# Substitutions in a minibinder against a Strongyloididae SXP/RAL-2 protein

The target is an SXP/RAL-2 family protein from Strongyloididae, containing an Ani s 5-like cation-binding domain.

Target sequence: MIREGTETLPLTADEMKILTLVRDELTNKGKTSFDDFYQMLVEKNLELANKISSAREVWNSKFDHLQTDAKAWMEEVRQAKPSNGKTLTSEEMDEVMNRIRTSFNNLSDEAKKELEENFHAVVMQMGIENQNHMNGTTEGPNEE

Starting binder: MTKEELLNILKENFEYLSKSEPSPGVFLALYRIRKLIERAEKSPDDEKIINEIKKEFRKVAERVVPFAPPPASLAELQ

This is the structural model for those sequences.
């Protein structure tokens, strides 16, 4: 049973080494797309390639079943990274993170719960759970 | 490894992921790597602090794999 495989993918040291070697070989050839990475990984270690593709399929299924407002929020997180490869400054990243946190807090309770259940790691990395407990306060953790 | 070597690895992987396809995982990885760079810049060249940052960077790699090729292992890039 795959639990949380789409948000974190536990990898052995050997698996991580294989992924890194494939990445480095592609970088040396000037290739950076995920499709190029996946095709070379299939050639080098099919079992690991299948592990990654299975994780992507679970993630895509969870995303496809989100209600409209939750999908829009996940799309906002996806679009936070510029598609043109622009490097964001620390200040720009902080501004984007604050906008994404605010947008989450404005979602309905049902949409928030759906995201917390299906994309827990995303929500945790944003620090949103603590903000929900704080009910919008700016004080440090006053509640569990 | 030294603090300077760690910073070079973090910055190199930050630029690599900046060129990846947009995804929620990639943005979060970029955010975390930026924070690790800031922490490393503010910290002394201390083996325990460096190892803590390397451990956190490994977690970034695990979280990003469904969306982009992982950052290089710090142990392999020395």
């Amino acid at each position: 049973m795959i639990r949380e495989g789409t948000e974190t993918l536990p990898l052995t040291a050997d698996e991580m080494k294989i992924l890194t070697l494939v990445r480095d070989e592609l970088t040396n050839k000037g290739k950076t797309s995920f499709d190029d990475f996946y095709q070379m990984l299939v050639e080098k270690n099919l079992e690991l390639a299948n592990k990654i593709s299975s994780a992507r399929e679970v993630w895509n299924s969870k995303f496809d079943h989100l209600q409209t407002d939750a999908k829009a929020w996940m799309e906002e997180v996806r679009q936070a990274k510029p598609s043109n490869g622009k490097t964001l400054t620390s200040e720009e990243m902080d501004e984007v993170m604050n906008r994404i946190r605010t947008s989450f807090n404005n979602l309905s309770d049902e949409a928030k719960k759906e995201l917390e259940e299906n994309f827990h790691a995303v929500v945790m990395q944003m620090g949103i759970e603590n903000q929900n407990h704080m009910n919008g306060t700016t004080e440090g953790p006053n509640e569990e | 490894m030294t603090k300077e070597e760690l910073l070079n690895i973090l910055k190199e992987n930050f630029e690599y992921l900046s060129k990846s396809e947009p995804s929620p995982g990639v943005f979060l990885a970029l955010y975390r790597i930026r924070k690790l760079i800031e922490r490393a810049e503010k910290s002394p060249d201390d083996e325990k602090i460096i190892n803590e940052i390397k451990k956190e960077f490994r977690k970034v790699a695990e979280r990003v794999v469904p969306f982009a090729p992982p950052p290089a292992s710090l142990a392999e890039l020395q």

All structures and changes in binding here come from computation rather than measurement.

## Step 1

Is F27R+P66Q+P69F predicted to give better affinity than the starting design has?

Result: No, far poorer predicted affinity, and the substitutions are dropped. The variant has no reliable pose. Originally, F27 in binder helix 2 nestles among target A80, M93, V96 and M97, while the loop prolines reach target R56, R23 and F37. Putting a charge into that hydrophobic patch is plausibly costly, but the substitutions cannot be separated.

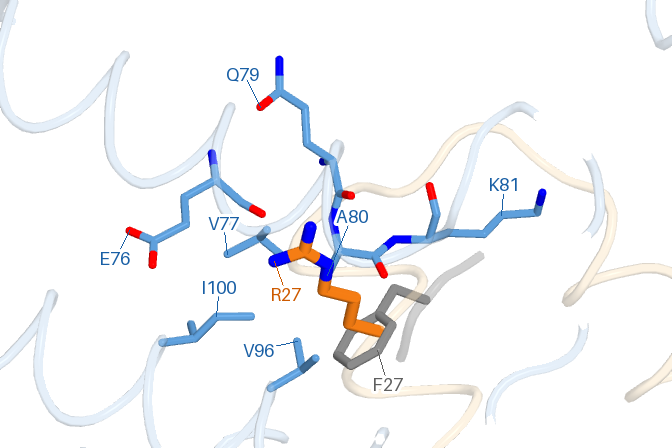
F27R overlaid on the earlier pose near target V77, A80, V96 and I100, with the old side chain gray, the new one orange and target residues blue. Each close-up shows one of several predicted models, with close polar atoms joined by dashes; the description keeps to bonds found in a majority of the models.

## Step 2

In your view, is L28F+Y31W a predicted gain or loss for binding?

Result: Seemingly neither, so the starting design remains the current lead. In binder helix 2, F28 keeps the leucine's contacts with target V122, Q125 and M126 and adds V77 and M97. W31 rests on target M93 and M97 as the tyrosine did. This methionine-rich surface appears to accept larger rings without rewarding them.

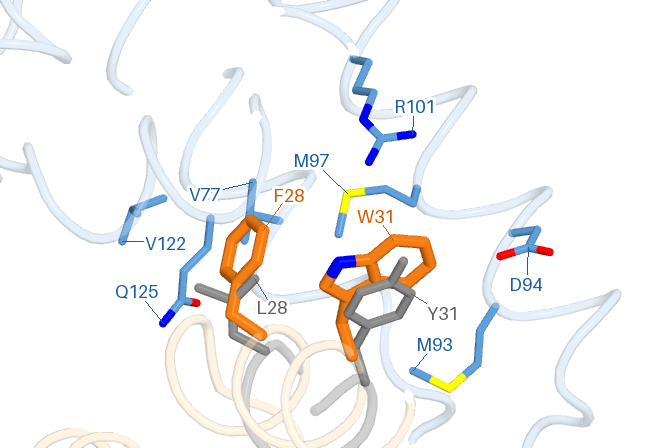
L28F+Y31W beside target V77, M93, M97, V122 and Q125.

## Step 3

How would you characterise the predicted effect of Y16D+P70E on binding?

Result: Neutral, and the pair is not kept. In binder helix 1, D16 gives up the tyrosine's packing against target R23. Loop residue E70 still meets target F37 but loses L19. Binder E62 and R63 pick up contacts around target T8 to P10, which may offset those losses.

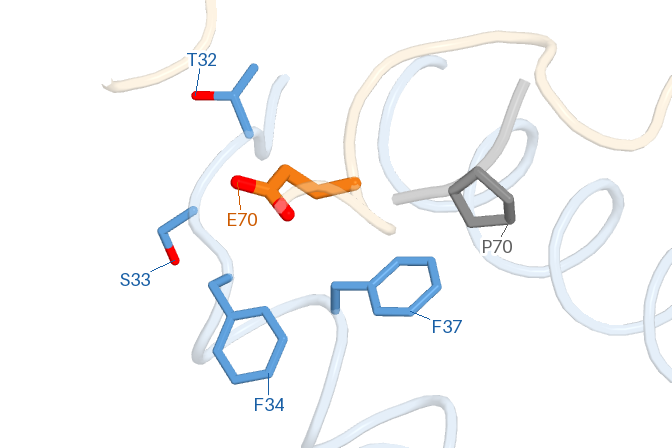
P70E near target T32, F34 and F37, with the old binder overlaid on the new pose.

## Step 4

Does Y16L+P66A give better predicted affinity than the current lead has?

Result: No, about equal predicted affinity, so the lead stands. Binder L16 lies against target R23 as the tyrosine did, and A66 preserves the loop's backbone hydrogen bond to target R56. That bond evidently does not require a proline.

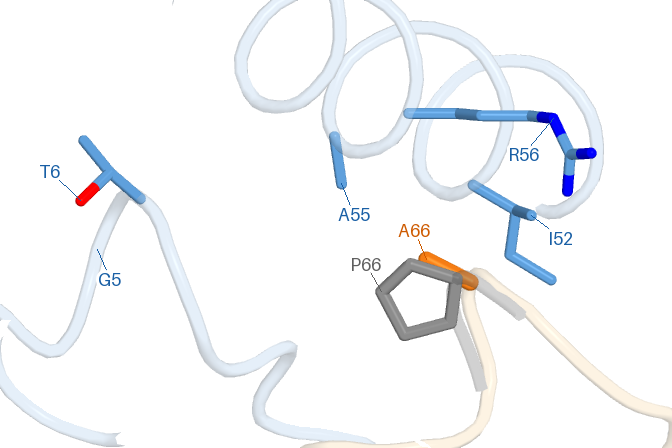
P66A beside target I52, A55 and R56.

## Step 5

Would you expect S18E+P70V to be a gain or a loss for binding?

Result: Seemingly a gain in the model, and this variant becomes the current lead. In binder helix 1, E18 retains the backbone hydrogen bond to target K81 and also packs against and hydrogen-bonds to target T87. Loop residue V70 leaves target L19 and F37 and only grazes R23. Glutamate's longer polar reach may help, although neither substitution is tested alone.

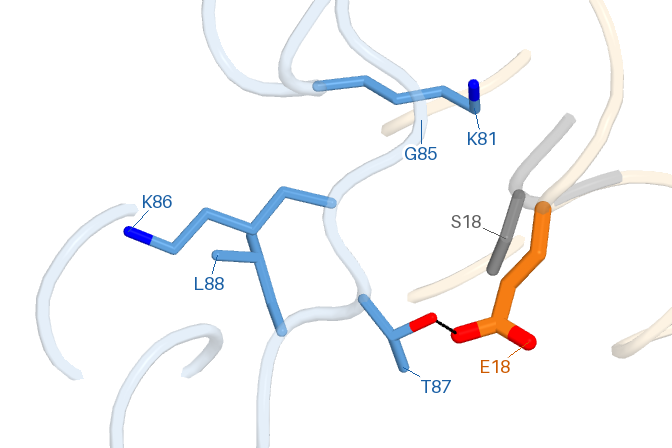
S18E beside target K81, K86, T87 and L88.

## Step 6

What is the predicted effect of E18D+S20T+L28I on binding?

Result: Neutral, leaving the lead unchanged. Binder D18 makes the same hydrogen bonds to target K81 and T87, so a shorter acid seems sufficient. Loop residue T20 loses the serine's backbone bond to target K81, and I28 trades target V77 and M97 for M126. New bonds from binder E21 to the backbone of target T32 and F34 may compensate.

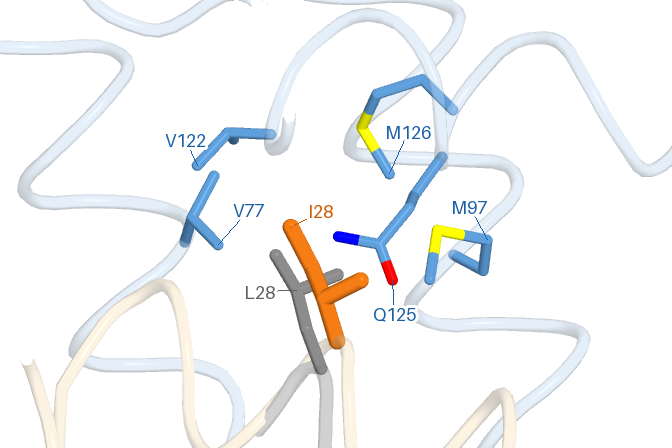
L28I among target V77, M97, V122, Q125 and M126.

## Step 7

Is E18F+R63Y+A75F predicted to improve on the current lead's affinity?

Result: No, poorer predicted affinity, and the variant is set aside. Binder F18 spreads over target K86, T87 and L88 but loses the hydrogen bond to T87. In helix 3, Y63 settles on target A121, which the arginine only brushed, and F75 in helix 4 newly reaches target K17. The lost polar bond may outweigh the added packing, though any of these rings could be responsible.

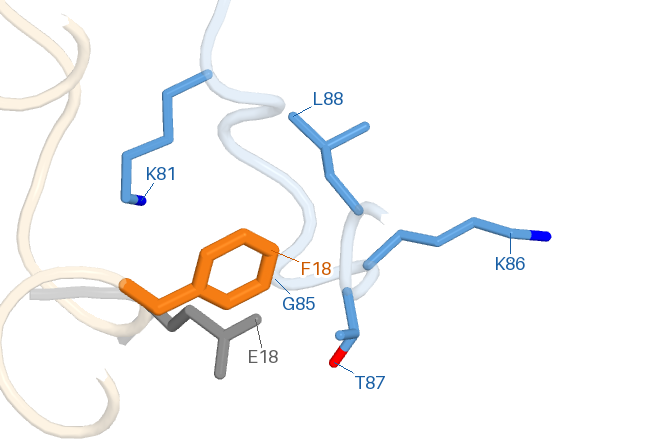
E18F beside target K81, K86, T87 and L88.

## Step 8

Do you read E21V+L30W as a predicted gain or loss for binding?

Result: Seemingly a wash, so neither is carried forward. Binder loop position 21 has no lasting target contact before or after. In helix 2, W30 extends beyond the leucine's contact with target K81 to P82, L88 and M93. Meanwhile, packing between binder E18 and target T87 and between binder L28 and target M97 disappears, perhaps cancelling any benefit.

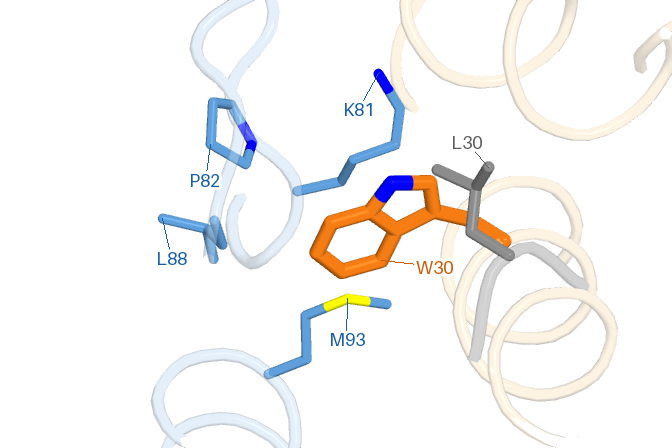
L30W beside target K81, P82, L88 and M93.

## Step 9

How would you describe the predicted effect of N13F+P24L+Y31A on binding?

Result: Strongly unfavourable in the model, and the lead is retained. No trustworthy pose emerges. In the lead, binder N13 hydrogen-bonds to target R23, P24 fits against target W59, M74, V77 and R78, and Y31 covers target M93 and M97 while bonding to E129. Replacing the compact proline or stripping away the tyrosine ring could each undermine helix 2's fit, but the cause is unresolved.

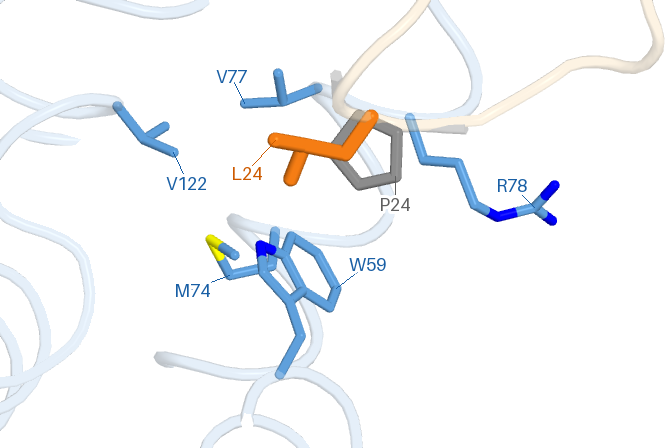
P24L among target W59, M74, V77 and R78.

## Step 10

Does K19H+A68W+P69M raise predicted affinity above the current lead's?

Result: No, predicted affinity is about equal, and the lead stays. The pose shifts, with binder loop residue W68 lying against target F34, I52 and R56, where alanine only skimmed F34. However, M69 leaves target F37, and H19 in helix 1 loses the lysine's backbone bond to target T32. The binder appears to exchange one set of contacts for another.

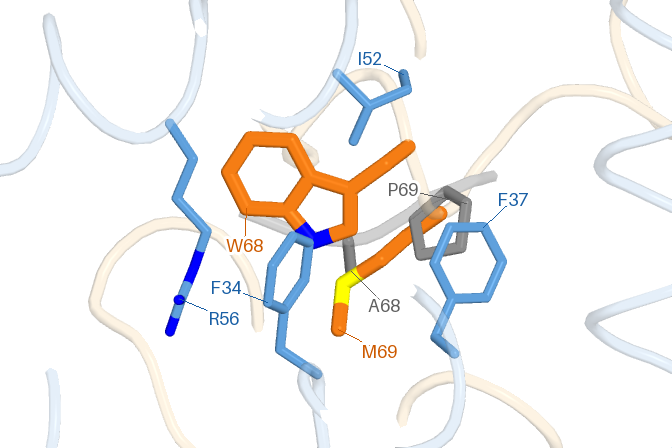
A68W+P69M near target F34, F37, I52 and R56, with the old binder overlaid on the new pose.

## Step 11

Is S23Q+P66E likely to be a gain or a loss for binding?

Result: Seemingly neither in the model, so the pair is dropped. Binder loop residue Q23 just brushes target R78, like the serine. E66 loses the proline's packing on target A55 and backbone bond to R56, and only grazes W59. That bond seems dispensable here, perhaps because binder F27 and Y31 gain contacts with target M93 and D94, respectively.

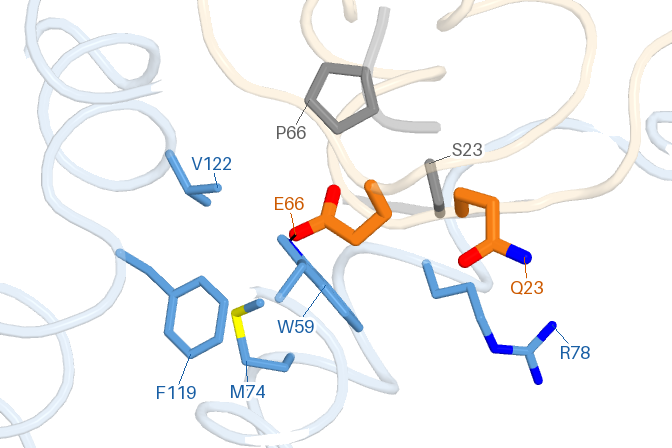
S23Q+P66E near target W59, M74 and R78, with the old binder overlaid on the new pose.

## Step 12

What effect is R63M+F67V predicted to have on binding?

Result: Neutral, and the current lead holds. In binder helix 3, M63 packs against target Q125, where arginine made only glancing contact. Loop residue V67 still meets target W59, suggesting that a smaller hydrophobic side chain can stand in for the ring.

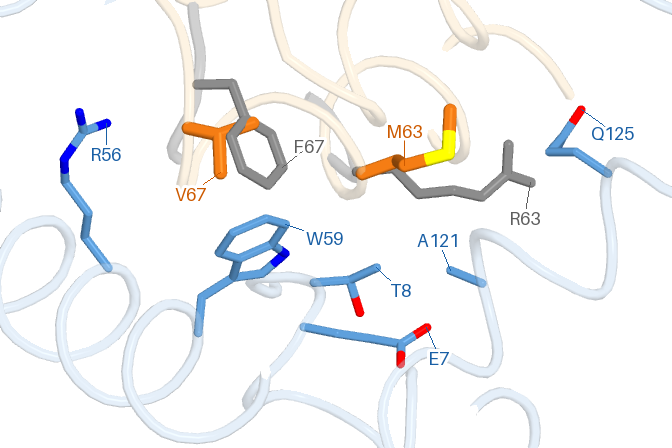
R63M+F67V near target R56, W59, A121 and Q125.

## Step 13

Does G25E+K59A+V70G give better predicted affinity than the current lead has?

Result: Yes, better predicted affinity, making this the current lead. In binder helix 2, E25 packs against and hydrogen-bonds to target W59, where glycine had no steady contact. Loop residue G70 forms a backbone hydrogen bond to target R23, possibly helped by glycine's flexibility. Binder position 59 in helix 3 stays out of regular contact. Either new bond could contribute, but neither is isolated.

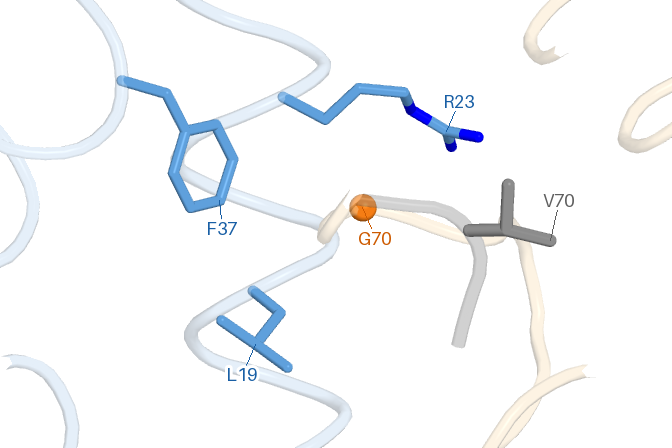
V70G beside target L19, R23 and F37.

## Step 14

Would you call P22A+R63M a predicted gain or loss for binding?

Result: Seemingly a gain, and the variant takes over as the current lead. Binder loop residue A22 rests on target K81, which proline hardly reached. M63 keeps target A121 and exchanges E7 for V122 and Q125, a reasonable setting for a flexible, nonpolar side chain. R63M was also part of the neutral step 12, so the gain may depend on A22 or on the changed background.

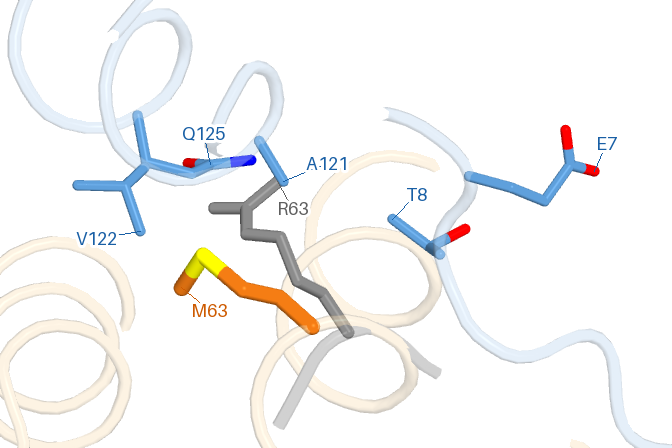
R63M near target E7, A121, V122 and Q125.

## Step 15

How would you characterise the predicted effect of L28V+A75I+E76N on binding?

Result: Neutral, so the lead is unchanged. The shorter binder V28 keeps target M126 and meets Q125, but loses V77, M97 and V122. In helix 4, I75 loses the alanine's contact with target A13, and N76 no longer grazes target T20. The contacts do not explain why these losses cost so little.

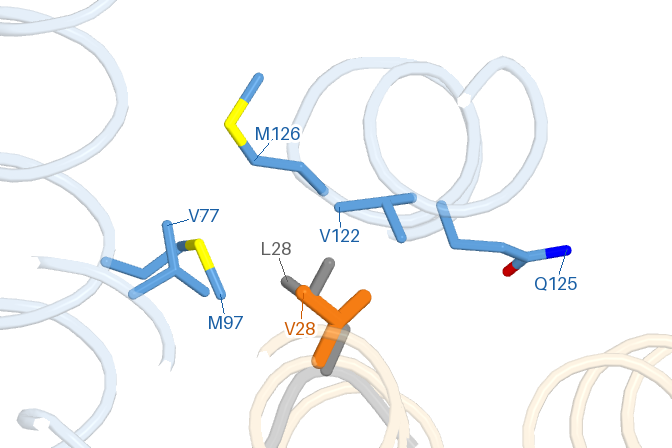
L28V among target V77, M97, V122, Q125 and M126.

## Step 16

Is A22V+A72R predicted to bind more tightly than the current lead?

Result: No, predicted affinity is far poorer, and both are discarded. Binder V22 still touches target K81, but loop residue R72 abandons the alanine's contact with target M16 and merely brushes D24. The pose shifts, and binder E18 loses its hydrogen bond to target T87. A long, charged side chain may fit badly beside target M16, although the bulkier valine could also matter.

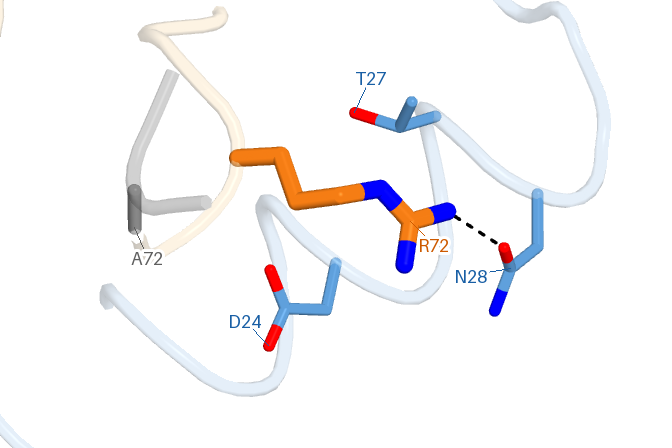
A72R near target D24, T27 and N28, with the old binder overlaid on the new pose.

## Step 17

In your view, is Y16W+L17K+P69A a predicted gain or loss for binding?

Result: Seemingly a large loss, so the lead stands. The variant cannot be placed reliably on the target. In the lead, binder Y16 lies against target R23, L17 grazes target K81, and P69 sits against target L19, F34 and F37. Losing the proline's hydrophobic fit could hurt, yet M69 was tolerated alongside W68, and the helix 1 substitutions remain suspects.

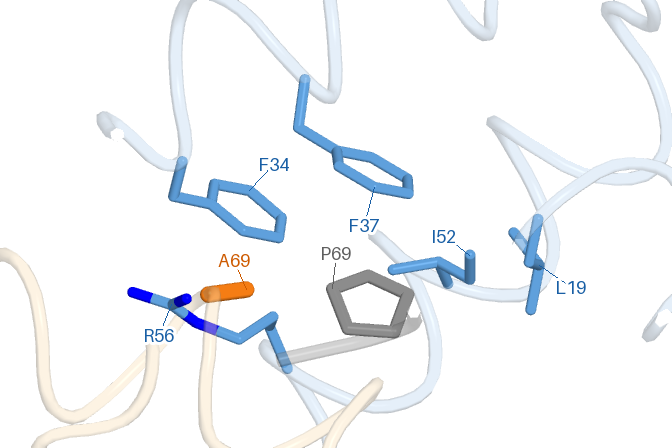
P69A overlaid on the earlier pose near target L19, F34 and F37.

## The final design

The best design comes from step 14 and carries S18E+P22A+G25E+K59A+R63M+P70G relative to the start. It is predicted to bind far better than the starting design, with a confidently modelled interface.

Final binder: MTKEELLNILKENFEYLEKSEASPEVFLALYRIRKLIERAEKSPDDEKIINEIKKEFRAVAEMVVPFAPGPASLAELQ

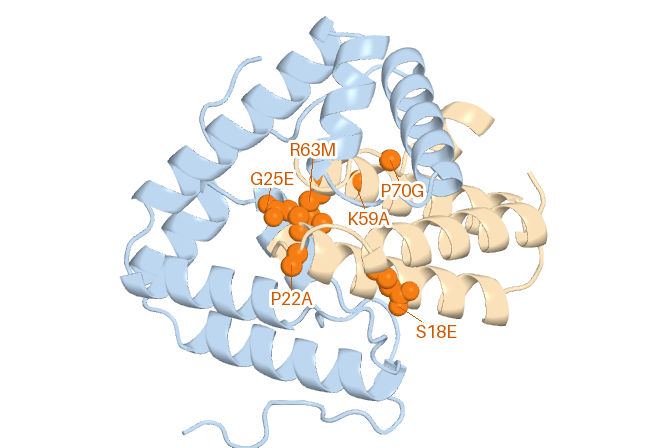
The final complex, with the target pale blue, the binder pale orange and side chains that differ from the start as orange spheres.

## What this target wants from a binder

The predictions favour a hydrophobic core on binder helix 2: compact P24 against target W59, M74 and V77, aromatic F27 against target M93, V96 and I100, and tyrosine or tryptophan at 31 over target M93 and M97. Binder position 28 accepts leucine, phenylalanine, isoleucine or valine.

Another nonpolar stretch runs from binder M63, against target A121 and V122, through V65 and F67 to P69, which meets target L19, F34 and F37. Valine can serve at 67, and position 66 tolerates alanine or glutamate.

Around these patches, the favoured designs have an acid at binder position 18 bonding to target T87, glutamate at 25 against target W59, glycine at 70 and alanine at 22 and 72. Binder K35 and E38 keep their original polar links to target D94 and S90.

The predictions argue against combinations that put charge at binder position 27 or 72, replace P24 while removing the ring at 31, or put a ring at 18. Phenylalanine and alanine at 69 also appear only in heavy predicted losses. These warnings all come from grouped substitutions, so individual blame is uncertain. Added bulk is no shortcut either: variants with larger rings at 28, 30, 31 or 68 bring no predicted gain.